User: The target is a peptidyl-prolyl cis-trans isomerase.

Target sequence: MTKSAKVFFDLAINQKPAGRLTFKLFNETVPKTAENFRALCTGEKGKSALSGMPLTYKGSKFHRIIPGFMAQGGDFTRGDGRGGESIYGAKFADENFKIAHKGPVLSMANAGPNTNGSQFFICFQDTPWLDGKHTVFGKIEQGEELLKKLESIGTPSGAPTATVEIVDCGEIHE

Starting minibinder sequence: MTEEEKEKLREKIASIFRKPDRGKVQKAVDETLENNPELRTEGGRRLVNEAGDLIMFLFMKALKKELSKL

Modelled complex:
């Protein structure tokens, strides 16, 4: 039985520590998708054979934040939403769409069917129009006030009004 | 109507619109990529698909705003 992994992001906003988000990953339902996120949090895979970049979320930013919708990040190769890569290679298939976009969930950003890399988004509210298009693989466990702070930093165009950086990340072992 | 009954009606109406309009938006995304080869890069495909998701968000937001007037 695959246990649910727990991971964290420590965030800085304009280089000032802002707190921690913690997530529960749904390893039983989406083991491949959850494992990708877990390993990018720990950095345990080292450097990519494709890009030479460290395979880690550490040092990456939330580049697109839209109030009432979601905060998006995980582009550690370009930083602007055009990049990212998975621990399995550049992309991997949509594992399944069994989990609905209900509540503050983690879901994979993509460029159409079967294009999962490293980019993800955290929903600020229910986004049921994304069901069947994006693989939900986790949820916020702690840090809902910090998530509201992220929402306040967003704009309708998605350009954040402050720099939001993942200054540390990893796995939480119980 | 109670506020609870009004909220149930708002959600019922919102759900009626959600699925058909998502299909139309996805068709527009697919046609945009088909008709504009310069957008068939990783970045271009991502941009057009993200625009589709954003359009659905804006539509549902506008619909919910109108429904709040009930």
């Amino acid at each position: 039985m695959t246990k649910s992994a727990k991971v964290f992001f420590d965030l800085a906003i304009n280089q000032k520590p802002a707190g921690r988000l913690t997530f529960k990953l749904f390893n039983e339902t989406v083991p491949k998708t959850a494992e990708n996120f877990r390993a990018l949090c720990t950095g345990e895979k080292g450097k990519s054979a494709l890009s030479g970049m460290p395979l880690t979320y550490k040092g990456s930013k939330f580049h697109r934040i839209i109030p009432g919708f979601m905060a998006q990040g995980g582009d550690f190769t370009r930083g602007d939403g055009r990049g990212g890569e998975s621990i399995y290679g550049a992309k991997f298939a949509d594992e399944n769409f069994k989990i609905a976009h209900k509540g503050p969930v983690l879901s994979m950003a993509n460029a159409g069917p079967n294009t999962n890399g490293s980019q993800f988004f955290i929903c600020f509210q229910d986004t049921p129009w994304l069901d069947g298009k994006h693989t939900v693989f986790g949820k916020i466990e702690q840090g809902e006030e910090l998530l509201k702070k992220l929402e306040s930093i967003g704009t309708p165009s998605g350009a954040p009004t402050a720099t939001v950086e993942i200054v540390d990340c990893g796995e939480i072992h119980e | 109507m109670t506020e609870e009954e009004k909220e149930k009606l708002r959600e019922k109406i919102a759900s009626i619109f959600r699925k058909p309009d998502r299909g139309k938006v996805q068709k527009a995304v697919d046609e945009t990529l088909e008709n504009n080869p310069e957008l068939r890069t990783e970045g271009g495909r991502r941009l057009v698909n993200e625009a589709g998701d954003l359009i659905m968000f804006l539509f549902m937001k506008a619909l919910k705003k109108e429904l709040s007037k009930l």

Model: All structures and outcomes here are computed predictions about the binding interface, not measurements.

User: The first candidate changes the binder by Arg22→Tyr and Phe57→Trp. Arg22 rests on target Trp129 and hydrogen-bonds to its backbone and that of Asp131, while Phe57 lies against target Ile66, Gly68, Phe69 and Trp129. Would ordering this give me a better predicted binder?

Model: No, a worse predicted binder, so the start remains the working design. Trp57 keeps the old contacts and adds a hydrogen bond to the backbone of target Gly68. Tyr22 rests on target Lys133 without arginine's backbone bonds. That loss may outweigh the gain, though neither change is tested alone.

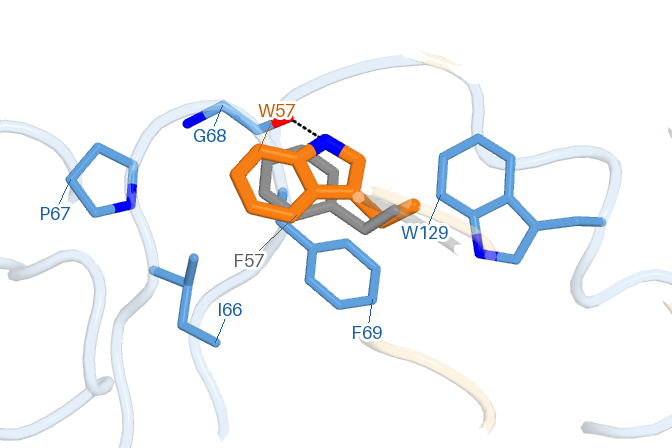
Phe57→Trp beside target Gly68, Phe69 and Trp129, with the old side chain gray, the new one orange and target residues blue. Dashes in these pictures mark polar contacts in a single prediction; some don't hold up in repeat predictions, and the text doesn't count them.

User: Next are Arg22→Lys, at that same site by target Trp129, and Arg46→Pro. Arg46, in the binder's second helix, hydrogen-bonds to the backbone of target Gly81 and touches Asn110, Ala111 and Gln119. True or false: this candidate is predicted to bind less tightly.

Model: True, predicted binding is far weaker, and both changes are dropped. No reliable bound arrangement emerges. Proline lacks the backbone hydrogen a helix needs, so it probably distorts the helix as well as removing arginine's contacts.

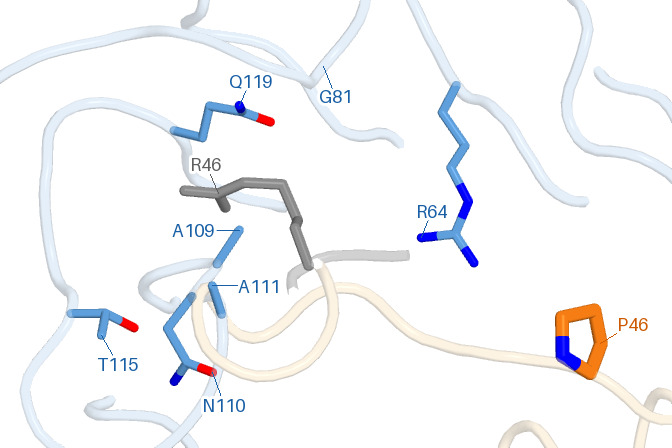
Arg46→Pro overlaid on the earlier pose, near target Gly81, Asn110, Ala111 and Gln119.

User: Binder Ser15 and Gly43 make no consistent contact with the target. What do Ser15→Asp and Gly43→Asp do to binding?

Model: They strengthen predicted binding, and this becomes the working design. Asp15 still has no steady partner, but Asp43 meets target Arg82, and the backbone of binder Asp53 gains a hydrogen bond to target Trp129. An acid beside a positive arginine is a plausible reason, though Asp15 may contribute.

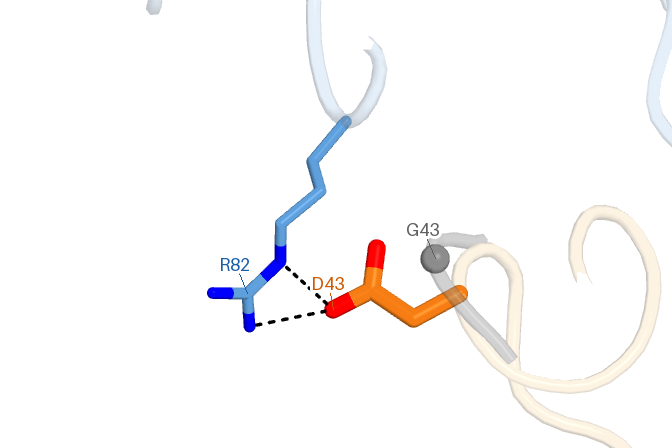
Gly43→Asp beside target Arg82.

User: Binder Glu50 touches target Arg64 and hydrogen-bonds to Gln72, while binder Leu54 grazes target Arg64, Ile66 and Phe69. Glu50→Lys with Leu54→Tyr would impair recognition of the target. True?

Model: True, predicted recognition is severely impaired, so the working design stands. The candidate cannot be placed with confidence. Lysine may be repelled by target Arg64, and tyrosine may be too bulky for the space leucine occupies.

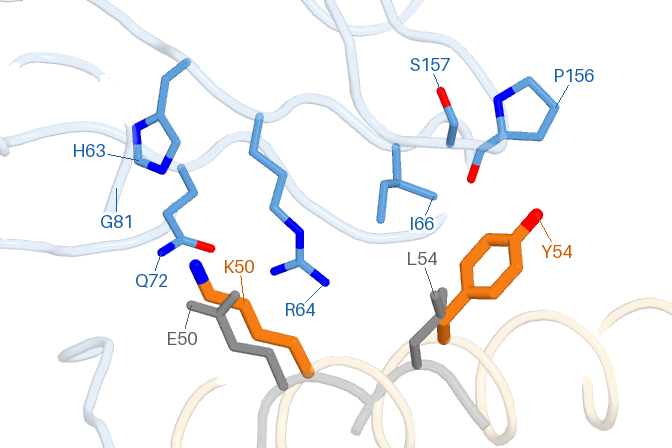
Glu50→Lys and Leu54→Tyr overlaid on the earlier pose, near target Arg64, Ile66 and Gln72.

User: Binder Asp43 sits against target Arg82, and binder Met56 against target Trp129. Do Asp43→Leu and Met56→Phe make the binder stickier?

Model: No, it is predicted to be much less sticky, and neither change stays. With no dependable pose, the reasons are tentative: leucine cannot complement the arginine's charge, and a rigid ring may fit the tryptophan less easily than flexible methionine.

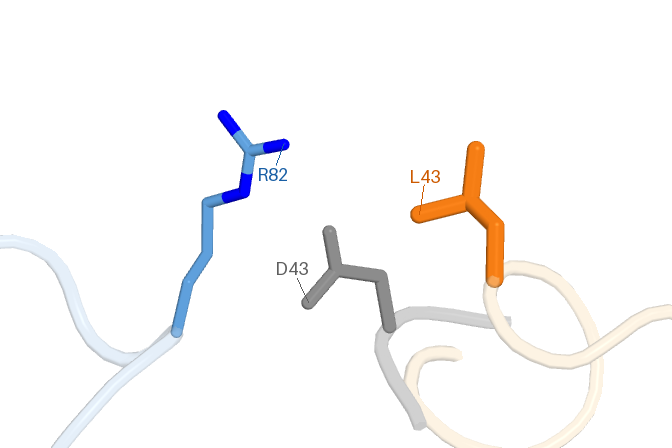
Asp43→Leu overlaid on the earlier pose, beside target Arg82.

User: Binder Arg22 now bonds to the backbone of target Trp129 and lies against the similarly charged Lys133. Binder Asn49 brushes target Ala111 and Gly112. Do Arg22→Glu and Asn49→Ala undermine what the working design does well?

Model: Yes, they undermine its predicted binding and are set aside. Ala49 settles against target Ala111, but Glu22 finds no lasting partner, even with a charge opposite to that of target Lys133. Arginine's reach and backbone bond may matter more here than charge matching.

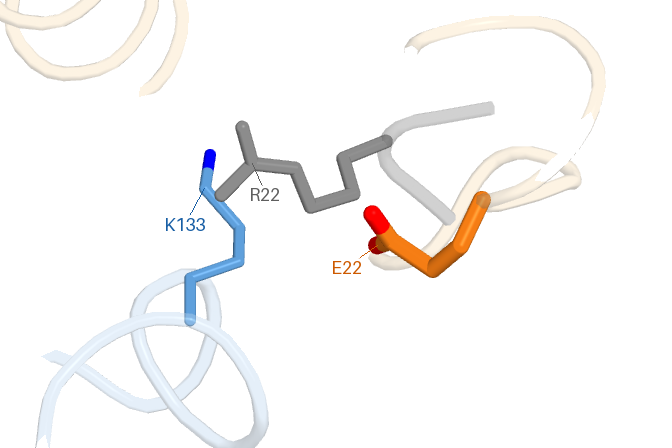
Arg22→Glu near target Lys133, with the old binder overlaid on the new pose.

User: Binder Arg45 leans on target Ala111, and binder Phe57 covers the patch around target Phe69. Would Arg45→Tyr with Phe57→Gln give me a better predicted binder?

Model: No, a far worse one in the predictions, so nothing carries forward. Its position on the target is uncertain. Polar glutamine is probably a poor substitute for a ring on that greasy patch, although Tyr45 could share the blame.

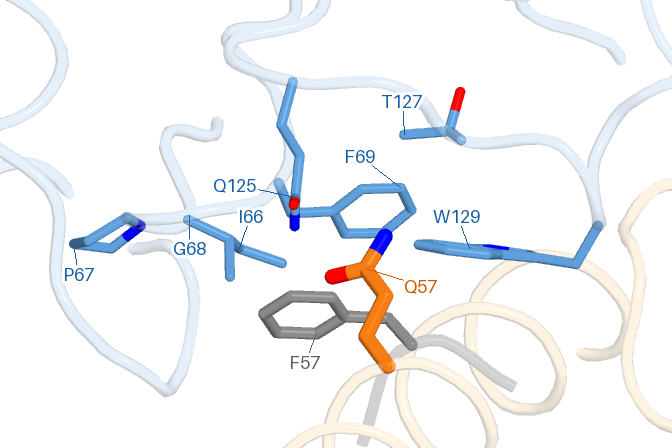
Phe57→Gln overlaid on the earlier pose, near target Ile66, Phe69 and Trp129.

User: Consider Glu50→Tyr and Asp53→Leu. Glu50 contacts target Arg64 and Gln72. Asp53 forms a salt bridge with target Lys133, touches Leu130, and hydrogen-bonds to His134 and, through its own backbone, Trp129. True or false: predicted binding is less tight.

Model: True, it is predicted to be far less tight, and the working design is unchanged. No trustworthy complex appears. Losing both acids probably leaves target Arg64 and Lys133 without favorable charge partners.

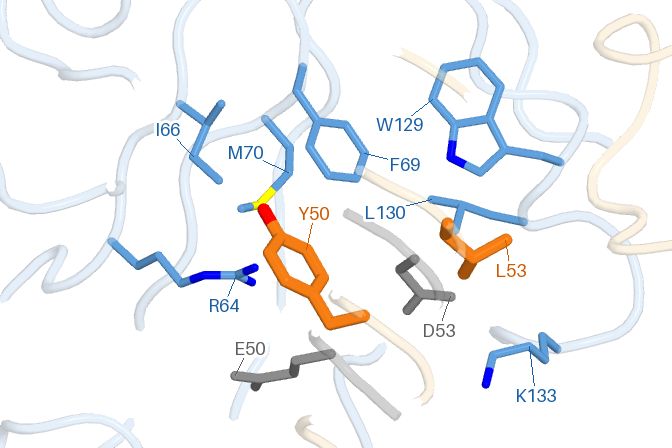
Asp53→Leu and Glu50→Tyr overlaid on the earlier pose, near target Arg64, Leu130 and Lys133.

User: In the binder's first helix, Arg18 only skims target Pro128, while binder Pro20 rests on target Pro128 and Trp129. What do Arg18→Gln and Pro20→Lys do to binding?

Model: They strengthen modelled binding, and both join the working design. Gln18 lies against target Pro128 and Trp129, while Lys20 has no regular contact. Binder Arg22 shifts its hydrogen bond to the backbone of target Pro128, and binder Glu50 loses its contacts with target Arg64 and Gln72. Removing proline may let the helix sit more comfortably, but the effects of the two changes cannot be separated.

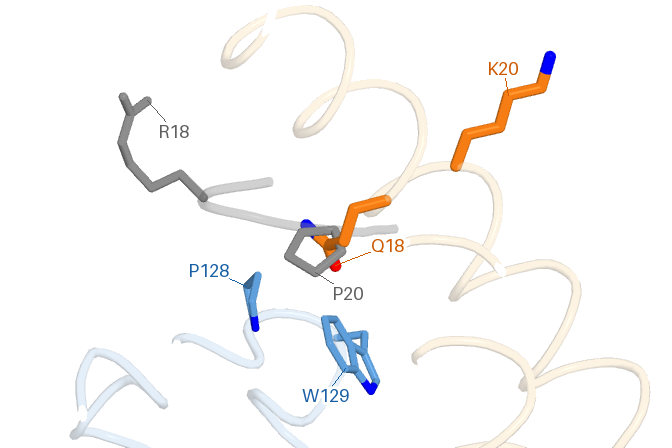
Arg18→Gln and Pro20→Lys near target Pro128 and Trp129, with the old binder overlaid on the new pose.

User: Binder Arg45 and Arg46 both touch target Ala111, and Arg46 bonds to the backbone of target Gly81. Arg45→Pro with Arg46→Ser would impair recognition. True?

Model: True, recognition is expected to suffer greatly, and the pair is discarded. The prediction settles on no clear pose. Proline may disturb the second helix, and serine is probably too short to reach target Gly81.

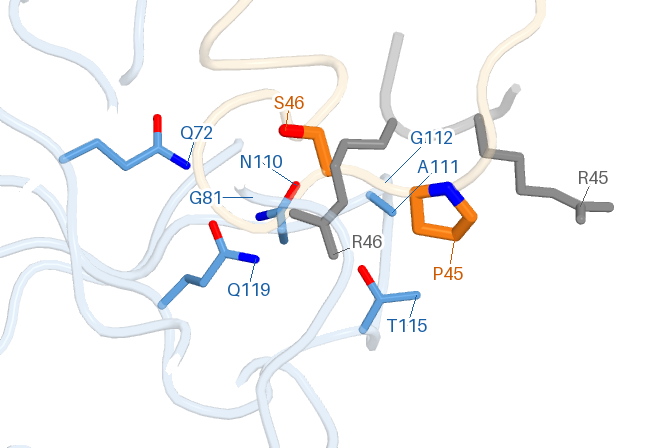
Arg45→Pro and Arg46→Ser overlaid on the earlier pose, near target Gly81, Asn110 and Ala111.

User: Binder Arg22 contacts target Pro128 and Trp129, and binder Asp53 still pairs with target Lys133 and His134. Do Arg22→Met and Asp53→Phe make the binder stickier?

Model: No, it is computed to be far less sticky, so neither is kept. Phe53 nestles among target Arg64, Phe69, Met70, Phe121, Leu130 and His134, but aspartate's salt bridge and hydrogen bonds are gone. Met22 only touches target Trp129, and binder Arg46 loses its bond to target Gly81. Broader packing apparently cannot make up for these polar links.

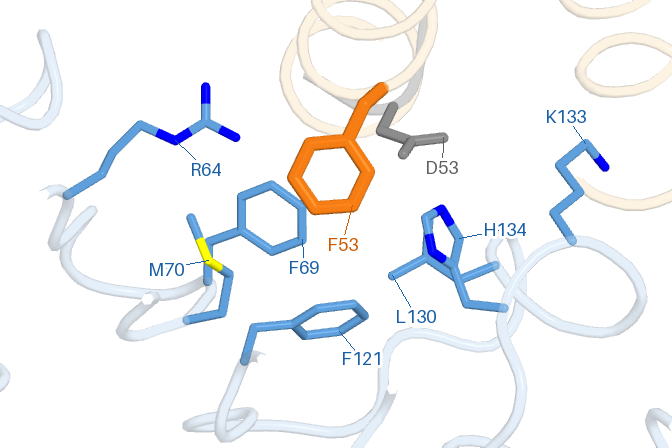
Asp53→Phe among target Phe69, Met70, Phe121, Lys133 and His134.

User: Take Asp53→His, again beside target Lys133 and His134, with Phe57→Leu, where the ring meets target Ile66, Gly68, Phe69 and Trp129. Does this undermine the working design?

Model: Yes, it badly undermines predicted binding and is not adopted. His53 keeps the hydrogen bonds but lacks the salt bridge to target Lys133, and Leu57 no longer reaches target Ile66 or Gly68. Both the missing charge and the smaller side chain could matter.

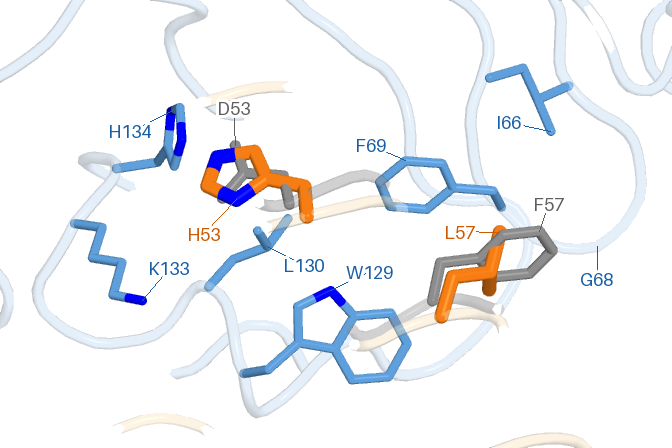
Asp53→His and Phe57→Leu near target Phe69, Trp129, Lys133 and His134.

User: Binder Gln18 lies against target Pro128 and Trp129; binder Arg22 bonds to the former's backbone and touches the latter. Would ordering Gln18→Met with Arg22→Pro give me a better predicted binder?

Model: No, a much worse predicted binder, so Gln18 and Arg22 stay. Met18 keeps glutamine's contacts, and Pro22 touches target Trp129 but cannot donate a hydrogen bond. Binder Glu50 regains target Arg64 and Gln72, while binder Asp43 loses a salt bridge with target Arg82. Proline may distort the first helix and shift the whole binder.

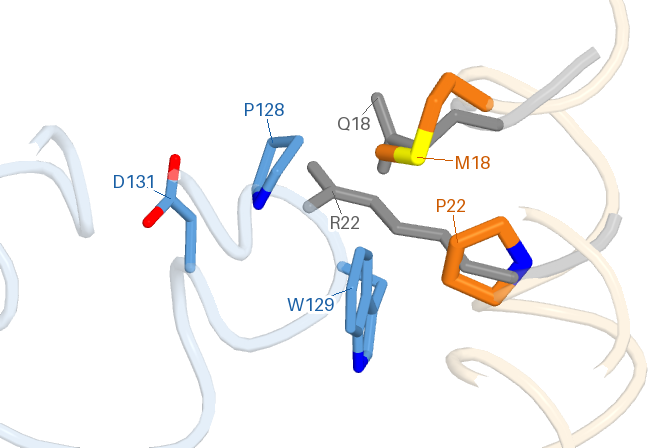
Gln18→Met and Arg22→Pro near target Pro128, Trp129 and Asp131.

User: Now Ala14→Ser, where alanine has no steady target contact, and Arg22→Lys, where arginine meets target Pro128 and Trp129. True or false: this candidate is predicted to bind less tightly.

Model: False; predicted binding is roughly equal, and the working design stays as it is. Ser14 finds no partner either. Lys22 rests on target Trp129 and bonds to the backbone of target Asp131, so another long, positive donor seems able to serve here. This points to Arg46→Pro as the likelier problem in the earlier Lys22 candidate.

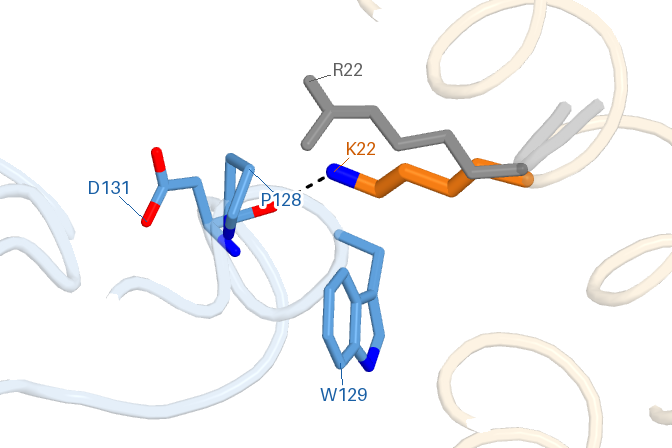
Arg22→Lys near target Pro128, Trp129 and Asp131.

User: Binder Arg46 contacts target Gly81 and Ala111, and binder Asp53 contacts target Trp129, Leu130, Lys133 and His134. What do Arg46→Leu and Asp53→Pro do to binding?

Model: They weaken predicted binding sharply and are rejected. There is no credible pose to read new contacts from. Both side chains lose their polar groups, and a proline within the second helix probably adds to the damage.

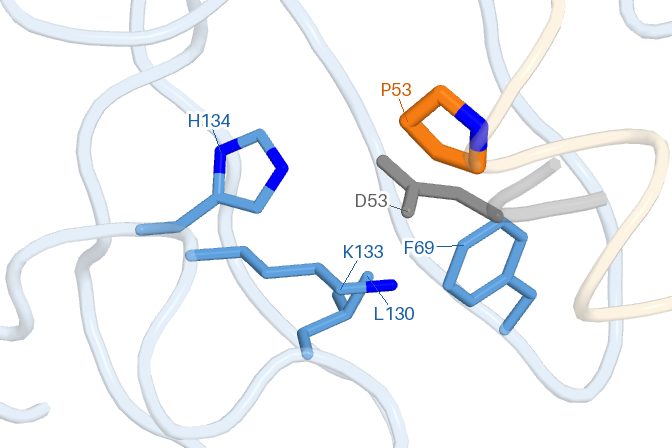
Asp53→Pro near target Phe69, Leu130, Lys133 and His134.

User: Neither Leu33 nor Lys61 of the binder consistently touches the target. Leu33→Phe with Lys61→Arg would impair recognition. True?

Model: Not true; predicted recognition stays steady, and the changes are not carried forward. Phe33 makes no stable contact, and Arg61 merely grazes target Pro67. Both positions are probably too peripheral for these changes to matter.

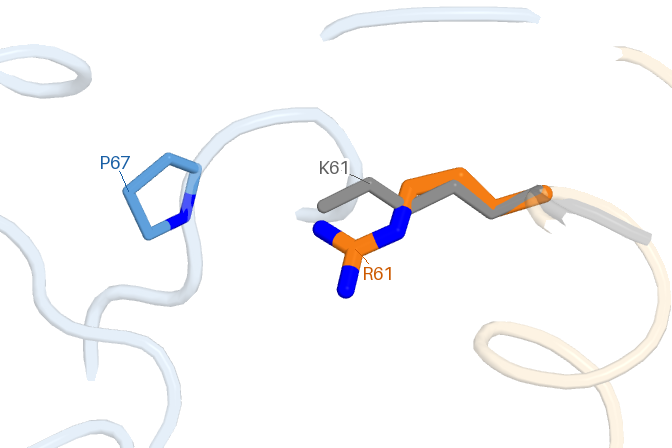
Lys61→Arg beside target Pro67.

User: Binder Gln18 and Arg22 still sit against the target's Pro128 and Trp129. Do Gln18→Phe and Arg22→His undermine what the working design does well?

Model: Yes, predicted binding falls a long way, and neither is retained. Phe18 touches the same residues as glutamine, while His22 rests on target Trp129 and bonds to its backbone. The contacts do not explain so large a drop.

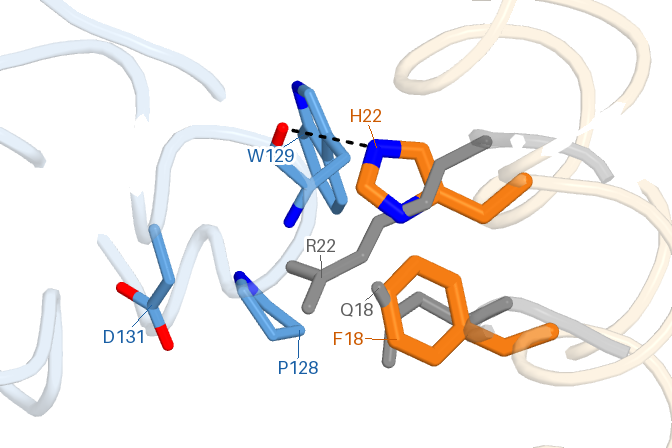
Gln18→Phe and Arg22→His near target Pro128, Trp129 and Asp131.

User: Which design comes out best overall?

Model: The one carrying Ser15→Asp, Arg18→Gln, Pro20→Lys and Gly43→Asp. It is predicted to bind far better than the start, with a confidently modelled interface.

Final sequence: MTEEEKEKLREKIADIFQKKDRGKVQKAVDETLENNPELRTEDGRRLVNEAGDLIMFLFMKALKKELSKL

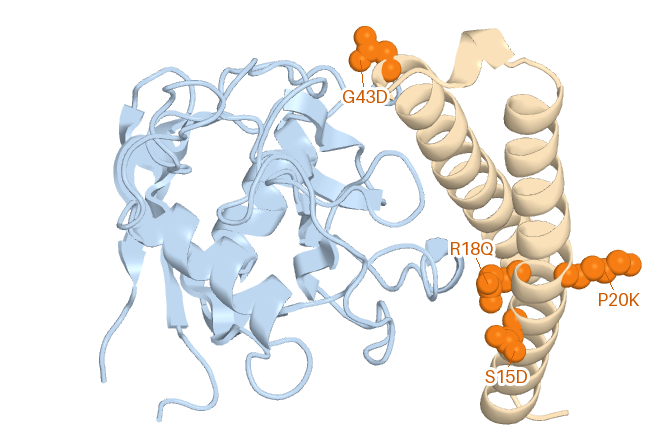
The whole final complex, with the target pale blue, the binder pale orange and side chains that differ from the start as orange spheres.

User: What does this target want from a binder?

Model: The predictions favor hydrophobic packing flanked by well-placed charges, though paired changes leave each residue's share uncertain. Binder Phe57 spans target Ile66, Gly68, Phe69 and Trp129, and binder Gln18, Met56 and Met60 also gather around that tryptophan. Acids at binder positions 42, 43 and 53 pair with target Lys91, Arg82 and Lys133, respectively. Long, positive hydrogen-bond donors appear to suit the target's exposed backbone: arginine or lysine at binder position 22, and arginine at 46, which reaches target Gly81 and joins binder Arg45 against target Ala111.

The predictions disfavor candidates that put proline at helical interface positions, replace binder Asp53 even for extra packing, make position 57 smaller or polar, or bring lysine and extra bulk up against target Arg64.